The starting design is a nanobody directed at a MafI family immunity protein from Gammaproteobacteria, possibly a single domain of it.

Target sequence: MSDSIDIKIANKKVSTLLNQCREVLCEDAIGEVVHYIEHSEPEIAFEGLLIELMQVDELPQNVDKISCIELGKHLNLDSESVLDDDFWAKFITFIQKPTGSS

Starting nanobody: QVQLVESGGGLVQAGGSLRLSCAASGSISTINIMGWYRQAPGKQRELVATITSGGRTYYADSVKGRFTISRDNAKNTVYLQMNSLKPEDTAVYYCRHTEWTSGGFGGYWGQGTQVTVSS

Here is the predicted structure of the unmutated complex.
Amino acid sequence: MSDSIDIKIANKKVSTLLNQCREVLCEDAIGEVVHYIEHSEPEIAFEGLLIELMQVDELPQNVDKISCIELGKHLNLDSESVLDDDFWAKFITFIQKPTGSS
Amino acid sequence: QVQLVESGGGLVQAGGSLRLSCAASGSISTINIMGWYRQAPGKQRELVATITSGGRTYYADSVKGRFTISRDNAKNTVYLQMNSLKPEDTAVYYCRHTEWTSGGFGGYWGQGTQVTVSS
Repeated sequence: MSDSIDIKIANKKVSTLLNQCREVLCEDAIGEVVHYIEHSEPEIAFEGLLIELMQVDELPQNVDKISCIELGKHLNLDSESVLDDDFWAKFITFIQKPTGSS
Repeated sequence: QVQLVESGGGLVQAGGSLRLSCAASGSISTINIMGWYRQAPGKQRELVATITSGGRTYYADSVKGRFTISRDNAKNTVYLQMNSLKPEDTAVYYCRHTEWTSGGFGGYWGQGTQVTVSS
């Protein structure tokens, strides 16, 4: 098991997710997510990105929800959040919203 | 707006210790990140340590076991205890604060404090 390989993969996956979300994020938010990716803190980058997406209440259609959930699990955010103690529950509720429903 | 004031830098002999402080003031959210970065002459600024408002910590490999980051949320202050200092730790140390608010992320830097470790 190689944690260094997992971190490089995680950084790449969070960067891809950020790029898919650029149109719904302000430049300050994008800059902060990039900052934590560049300093190899993908847990902070992912959780922070999703907190911002939840605040703007928008998830771009090209984001694969299953892959997003699996990335959060890979980062252990389903058991130990890094910013918000209630993150995982809020995230799952957010990501599993039906498209086009009220 | 968040303002950051660092203190505690100085000149110290190799093997010695220093404690840096960074006080944040202004409109501080309950979900935030504070951290220490350093920049030696001619080098890029590098992460030293990060602590979240929930108390999660992260360290650069070069300082693990020697430096400890901590925070006092009531004072909005982050500390960096630096032990077993080496000449390679000589740098300007910067505090950074990342804010999560209803308006999105915001990152703030302090002015920096000089740490010089002599052999």

Numbering runs sequentially along each chain, not by an antibody scheme. All structures and effects on binding here are computed, not measured.

The nanobody's CDR3 lies across the target's helices, with Arg96, Thr98 and the backbone of Gly107 converging on target Glu32, and Trp100 and Phe105 packing around target Gly48. CDR1 and CDR2 cover target Ile44 and the loop containing Val82 and Leu83, while framework residues meet target His35 and His39. Each variant is compared with the parent, the best design up to that point.

## Variant 1: Thr98→Phe

The predicted affinity conferred by Thr98→Phe in CDR3 trails the parent's by a wide margin. The threonine hydrogen-bonds to target Glu32 and Tyr36 and packs against both, whereas the variant has no reliable bound arrangement. Phenylalanine lacks the hydroxyl and is probably too large for this polar spot.

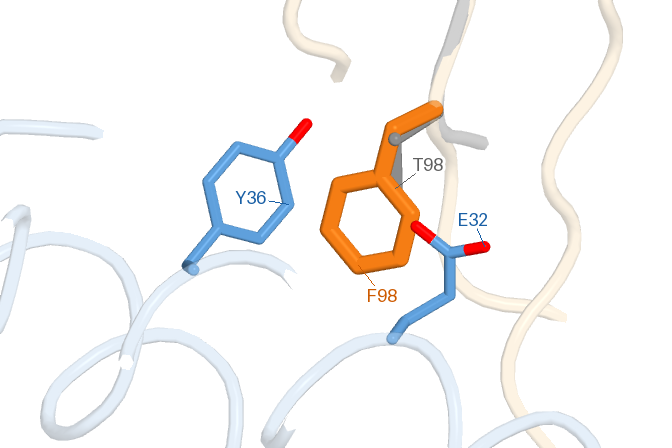
Thr98→Phe laid onto the parent's pose by target Glu32 and Tyr36, with the old side chain gray, the new one orange and target residues blue. In every panel, a dashed line is a polar contact in that particular model; the description keeps to bonds found in a majority of the models.

## Variant 2: Thr52→Leu

Under Thr52→Leu in CDR2, modelled binding is much worse. Leucine still packs against target Ile44, Val82 and Leu83, but loses threonine's hydrogen bond to the Val82 backbone. Binder Tyr58 also leaves target Glu41. Hydrophobic contact alone seems insufficient here.

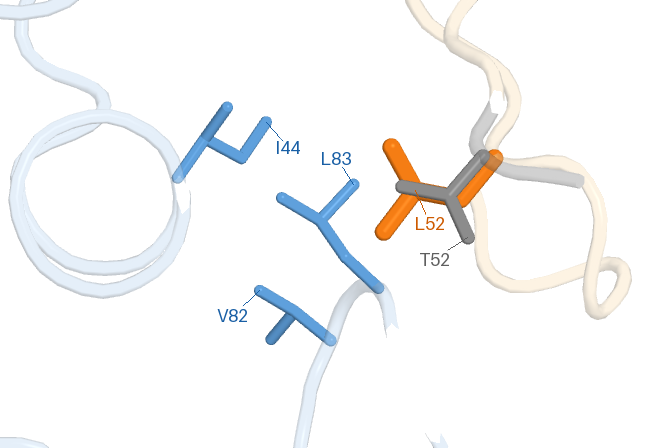
Thr52→Leu with target Ile44, Val82 and Leu83.

## Variant 3: Tyr58→Leu

Prediction places Tyr58→Leu, in CDR2, below the parent. Tyrosine rests on target Glu41 and Ile44, while leucine reaches only Glu41. The hydrogen bond from binder Thr50 to target Glu41 and the salt bridge from binder Arg56 to target Glu80 also go, suggesting that the ring helps seat its neighbours.

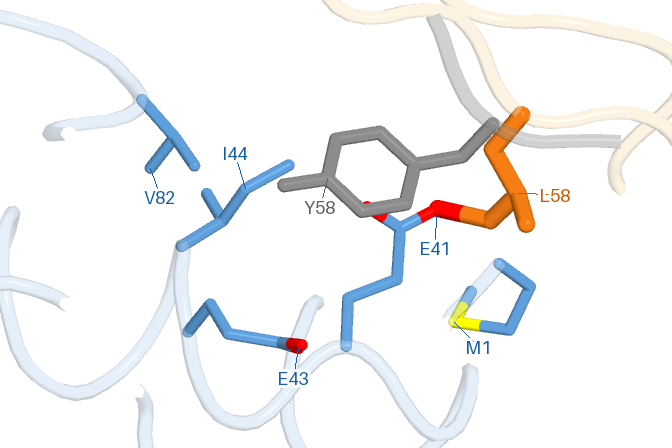
Tyr58→Leu with nearby target residues, including Glu41, Glu43 and Ile44.

## Variant 4: Ile31→Val

For the Ile31→Val variant, we'd expect far weaker binding than the parent's. This CDR1 isoleucine packs against target Leu83 and Asp84, and with valine the placement of the nanobody becomes uncertain. Reach may matter, though the contacts don't explain so large an effect from one methylene group.

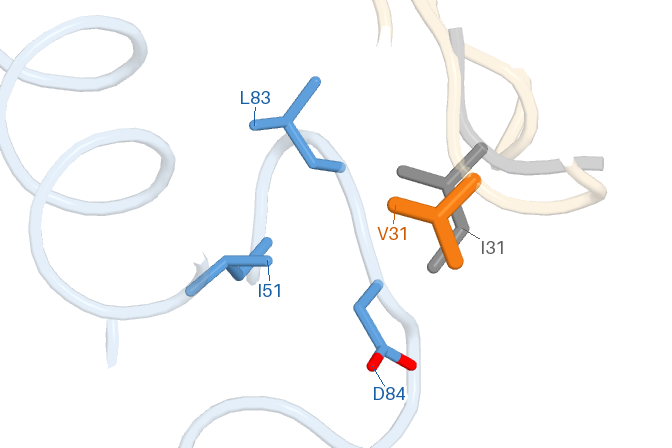
Ile31→Val with target Ile51, Leu83 and Asp84.

## Variant 5: Arg56→Val

The computed affinity with Arg56→Val in CDR2 roughly equals the parent's. Valine keeps the packing on target Val82 but gives up all contact with Glu80, while binder Arg96 gains a hydrogen bond to target His35. The Glu80 salt bridge appears dispensable. The parent keeps its arginine.

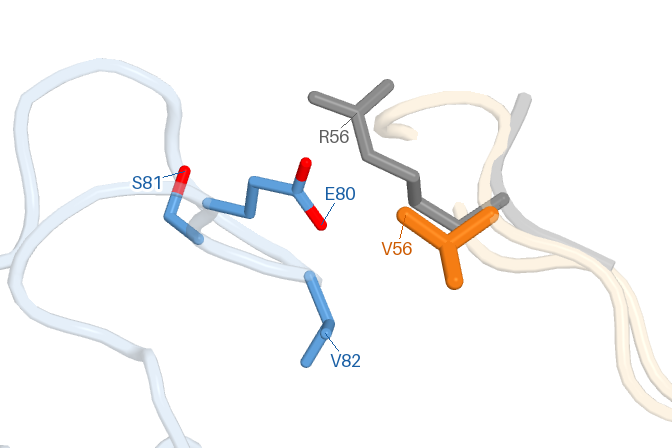
Arg56→Val with target Glu80, Ser81 and Val82.

## Variant 6: Thr101→Tyr and Gly107→Gln

Under Thr101→Tyr and Gly107→Gln, both in CDR3, predicted binding is essentially unaffected. Position 101 goes from grazing target Gln55 to forming a backbone hydrogen bond with it, while position 107 loses its backbone bond to target Glu32. Binder Ile33, Tyr37 and Thr50 lose contacts with target Ile44, His39 and Glu41, respectively. Gains and losses may cancel, and neither swap is kept.

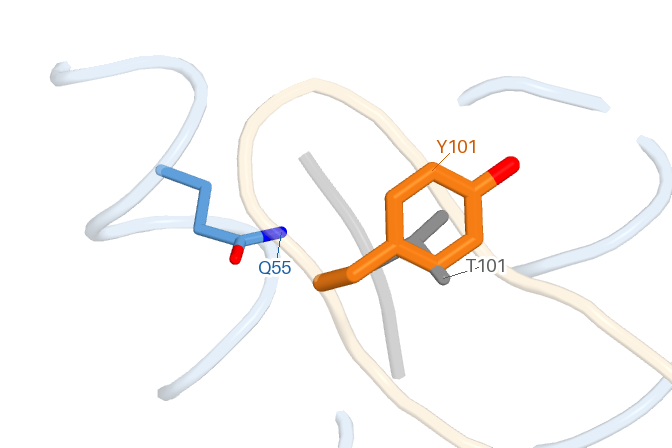
Thr101→Tyr with target Gln55.

## Variant 7: Thr52→Arg

Modelling puts Thr52→Arg far below the parent. No dependable pose emerges to replace threonine's fit against target Ile44, Val82 and Leu83. Together with the leucine result, this suggests that the site needs a compact residue able to hydrogen-bond to the target backbone.

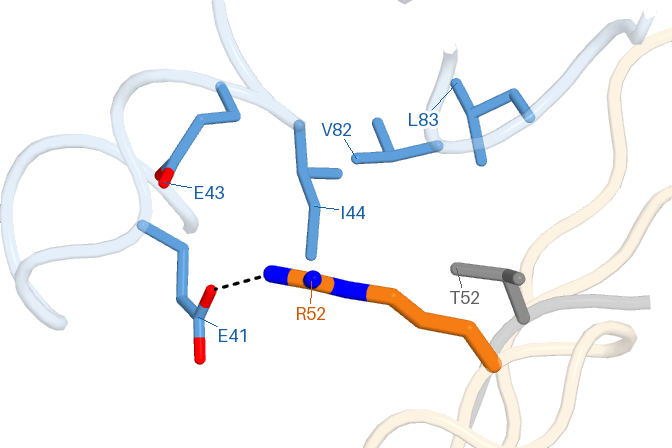
Thr52→Arg with target Glu41, Glu43, Ile44, Val82 and Leu83.

## Variant 8: Gly103→Glu

With Gly103→Glu in CDR3, we'd expect weaker binding than the parent's. Glycine only brushes target Cys26, and glutamate finds no lasting partner, so contacts say little about the cause. The loop may need glycine's flexibility, or the acidic target may repel the added charge.

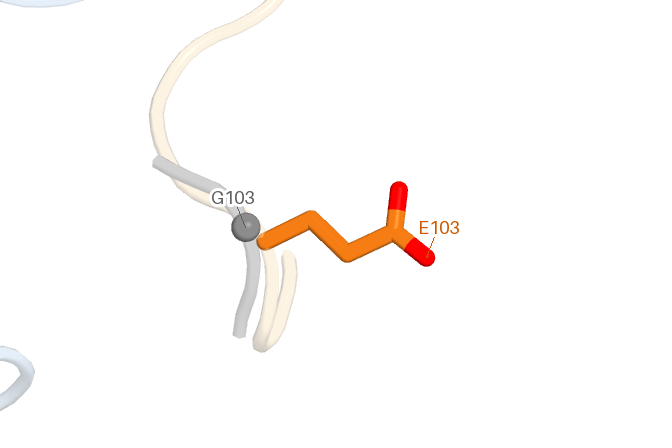
Gly103→Glu, with no target residue close enough to be drawn.

## Variant 9: Ile31→Arg and Phe105→Arg

The predicted affinity conferred by Ile31→Arg in CDR1 and Phe105→Arg in CDR3 trails the parent's. Arg31 keeps the packing on target Leu83 and Asp84 and adds a salt bridge to Asp85. Arg105 pairs with target Glu52 and reaches Asp28, but leaves Val33 and Gly48, which the phenyl ring covers.

Binder Trp100 gains contacts with target Ile44 and Glu52, but binder Thr52 loses its hydrogen bond to target Val82 and its packing on Leu83, and the salt bridge to target Glu80 breaks. The new charge pairs apparently don't repay these losses, though neither swap can be blamed alone.

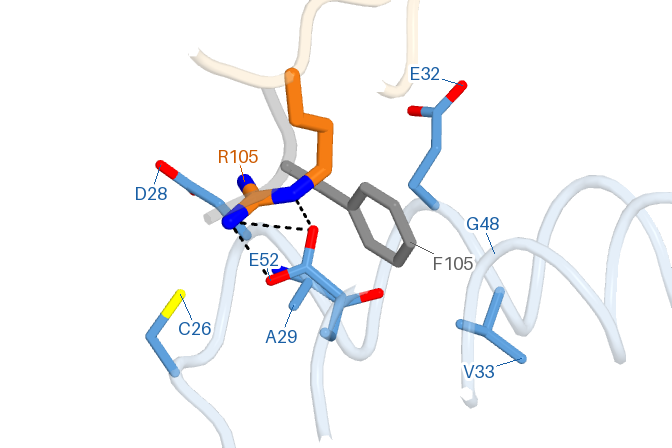
Phe105→Arg with nearby target residues, including Ala29, Glu32, Val33, Gly48 and Glu52.

## Variant 10: Thr98→His and Gly104→Val

Under Thr98→His and Gly104→Val in CDR3, computed binding is much worse, with no trustworthy pose. In the parent, Thr98 bonds to target Glu32 and Tyr36, while Gly104 merely skims target Glu52 and Gln55. A ring at 98 may again crowd the site, but valine could also strain the loop.

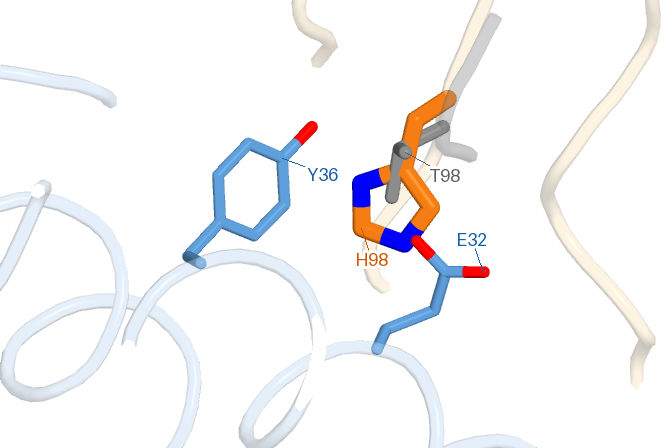
Thr98→His with target Glu32 and Tyr36.

## Variant 11: Arg56→Phe

Prediction places Arg56→Phe above the parent. Phenylalanine packs on target Val82 and gives up the Glu80 salt bridge, while binder Ile33 and Tyr58 lose touch with target Ile44. The ring may cover Val82 better than either arginine or valine, although no new contact accounts for the gain. This variant becomes the parent.

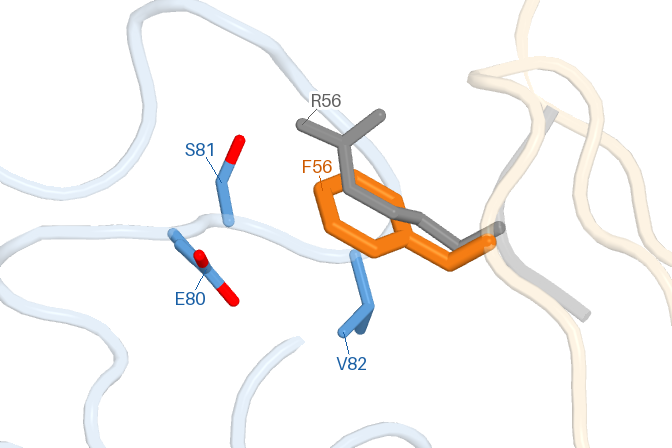
Arg56→Phe with target Glu80, Ser81 and Val82.

## Variant 12: Thr98→Ser

For the Thr98→Ser variant, we'd expect stronger binding than the parent's. Serine retains the hydrogen bonds and packing with target Glu32 and Tyr36. Binder Trp100 shifts from target Glu32, Val33 and Tyr36 toward Glu52, binder Ile33 regains target Ile44, and the binder's Thr101 backbone bonds to target Gln55. Dropping a methyl while keeping the hydroxyl plausibly lets CDR3 settle. The swap is carried forward.

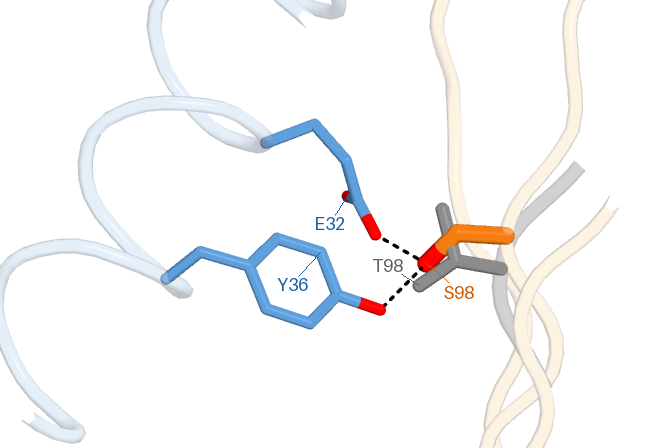
Thr98→Ser with target Glu32 and Tyr36.

## Variant 13: Ile33→Val and Phe105→Trp

The modelled affinity with Ile33→Val in CDR1 and Phe105→Trp in CDR3 about matches the parent's. The valine holds target Tyr36 and Ile44 but not Leu83. Tryptophan preserves the backbone bonds to target Ala29 and Glu52 and most of the ring's packing, except on Glu52. Binder Ser53 gains a bond to the target's Leu83 backbone, while Ser98 loses packing on target Glu32. The pair seems tolerated but is not kept.

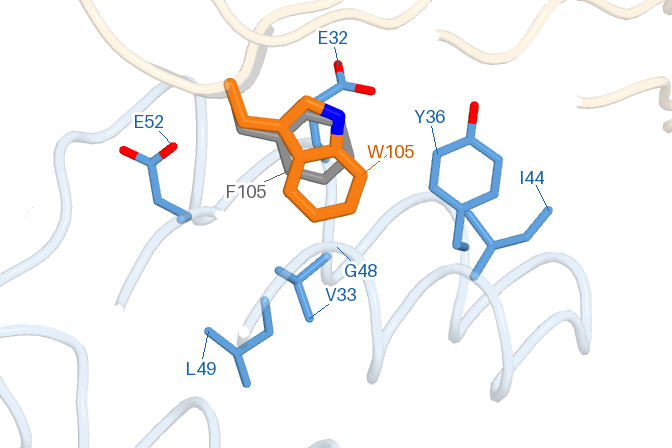
Phe105→Trp with nearby target residues, including Val33, Tyr36, Gly48 and Glu52.

## Variant 14: Gly106→Asp and Gly107→Asp

Under Gly106→Asp and Gly107→Asp in CDR3, predicted binding is far worse, and no convincing complex forms. Gly106 lies at the edge of target Glu32, and the Gly107 backbone hydrogen-bonds to it. Two carboxylates would likely repel that glutamate, and losing both glycines may also distort the loop.

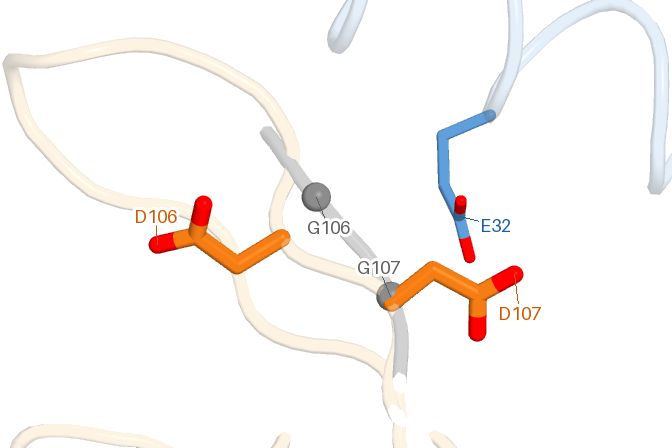
Gly106→Asp and Gly107→Asp laid onto the parent's pose by target Glu32.

## Variant 15: Phe56→Val and Gly106→Lys

Modelling puts Phe56→Val in CDR2 with Gly106→Lys in CDR3 above the parent. Phe56, which in this parent touches target Ile44 and Val82, gives way to a valine touching only Val82. Lysine sits loosely by target Asp28 and Glu32, where glycine grazes only Glu32. It forms no salt bridge, but attraction to this acidic patch could help. The swaps' separate effects are unknown, and both are carried forward.

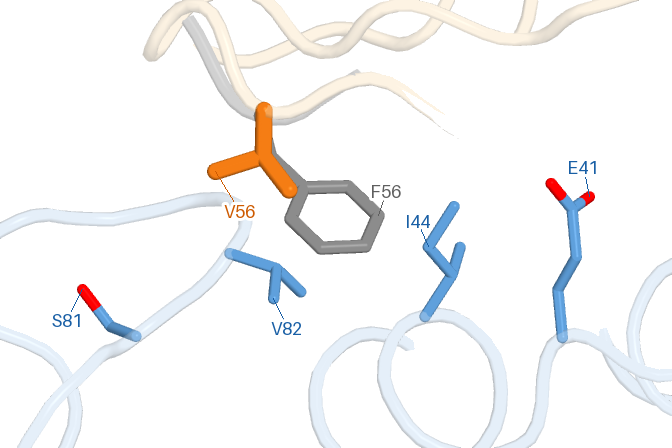
Phe56→Val with target Glu41, Ile44, Ser81 and Val82.

## Variant 16: Ser102→Pro

For Ser102→Pro in CDR3, we'd expect binding on par with the parent's. Both residues make only glancing contact with target Gln55, so this peripheral position seems to accept a stiffer backbone without benefit. Serine stays.

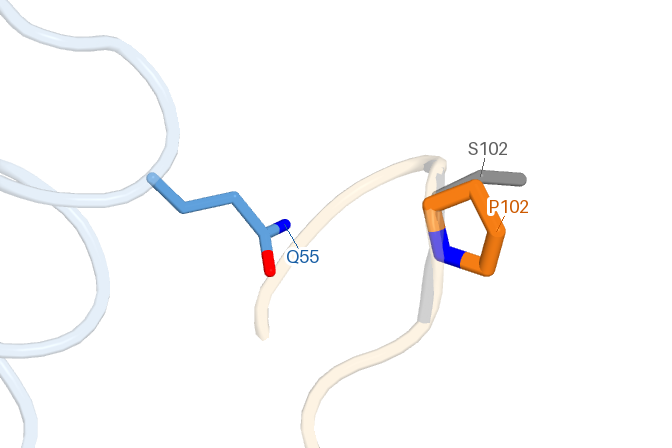
Ser102→Pro with target Gln55.

## Variant 17: Ser98→Tyr

The predicted affinity conferred by Ser98→Tyr falls far short of the parent's, and the binding mode is unresolved. Tyrosine has a hydroxyl, but probably carries it too far out to reproduce serine's bonds to target Glu32 and Tyr36. As with phenylalanine and histidine, a ring seems not to fit.

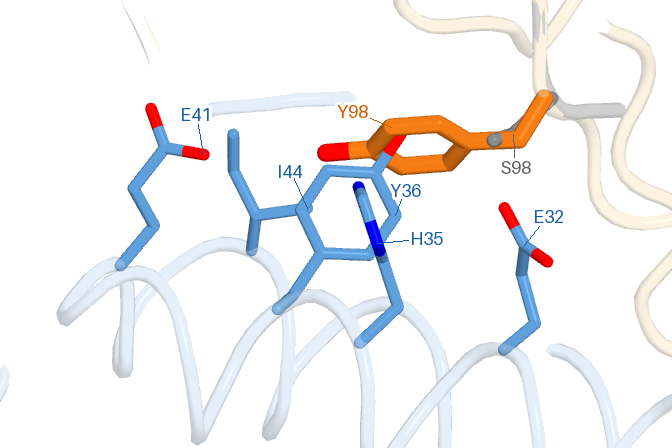
Ser98→Tyr laid onto the parent's pose among target residues including Glu32, His35 and Tyr36.

## The final design

The best design is variant 15, which differs from the start by Arg56→Val, Thr98→Ser and Gly106→Lys. It is predicted to bind far better than the starting nanobody, with a confidently modelled interface.

Final sequence: QVQLVESGGGLVQAGGSLRLSCAASGSISTINIMGWYRQAPGKQRELVATITSGGVTYYADSVKGRFTISRDNAKNTVYLQMNSLKPEDTAVYYCRHSEWTSGGFKGYWGQGTQVTVSS

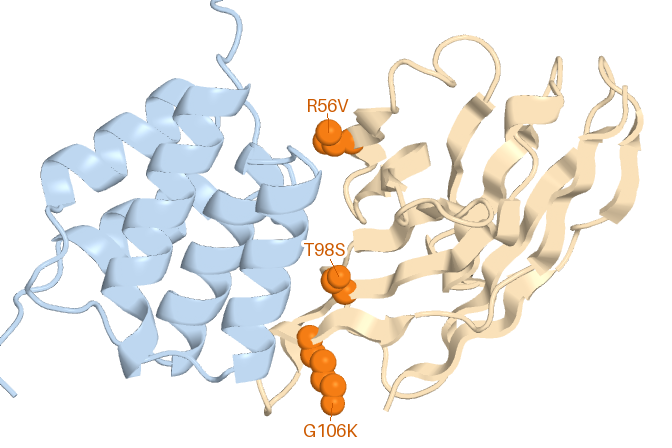
The final complex, with the target pale blue, the binder pale orange and side chains that differ from the start as orange spheres.

## What this target wants

The predictions favor a small hydroxyl residue at binder position 98, serine over threonine, bonding to target Glu32 and Tyr36. Around it, Arg96 and the Gly107 backbone hold target Glu32, while aromatic residues at 100 and 105 cover the surface around target Gly48. Framework Tyr37, Leu47 and Trp109 meet the target's His35 and His39 patch, though these positions and 96 and 100 are never varied.

Toward target Ile44 and the Val82–Leu83 loop, the predictions favor threonine at binder position 52, tyrosine at 58, isoleucine over valine at 31 and an aliphatic residue at 33. Position 56 needs no charge: phenylalanine improves on arginine, and valine does well when paired with Lys106 near the target's acidic helix.

They disfavor rings at 98, larger side chains at 52 and acidic swaps in the glycine-rich stretch of CDR3. Even on this acidic target, new salt bridges are not predicted to pay when they come at the cost of close packing and backbone hydrogen bonds.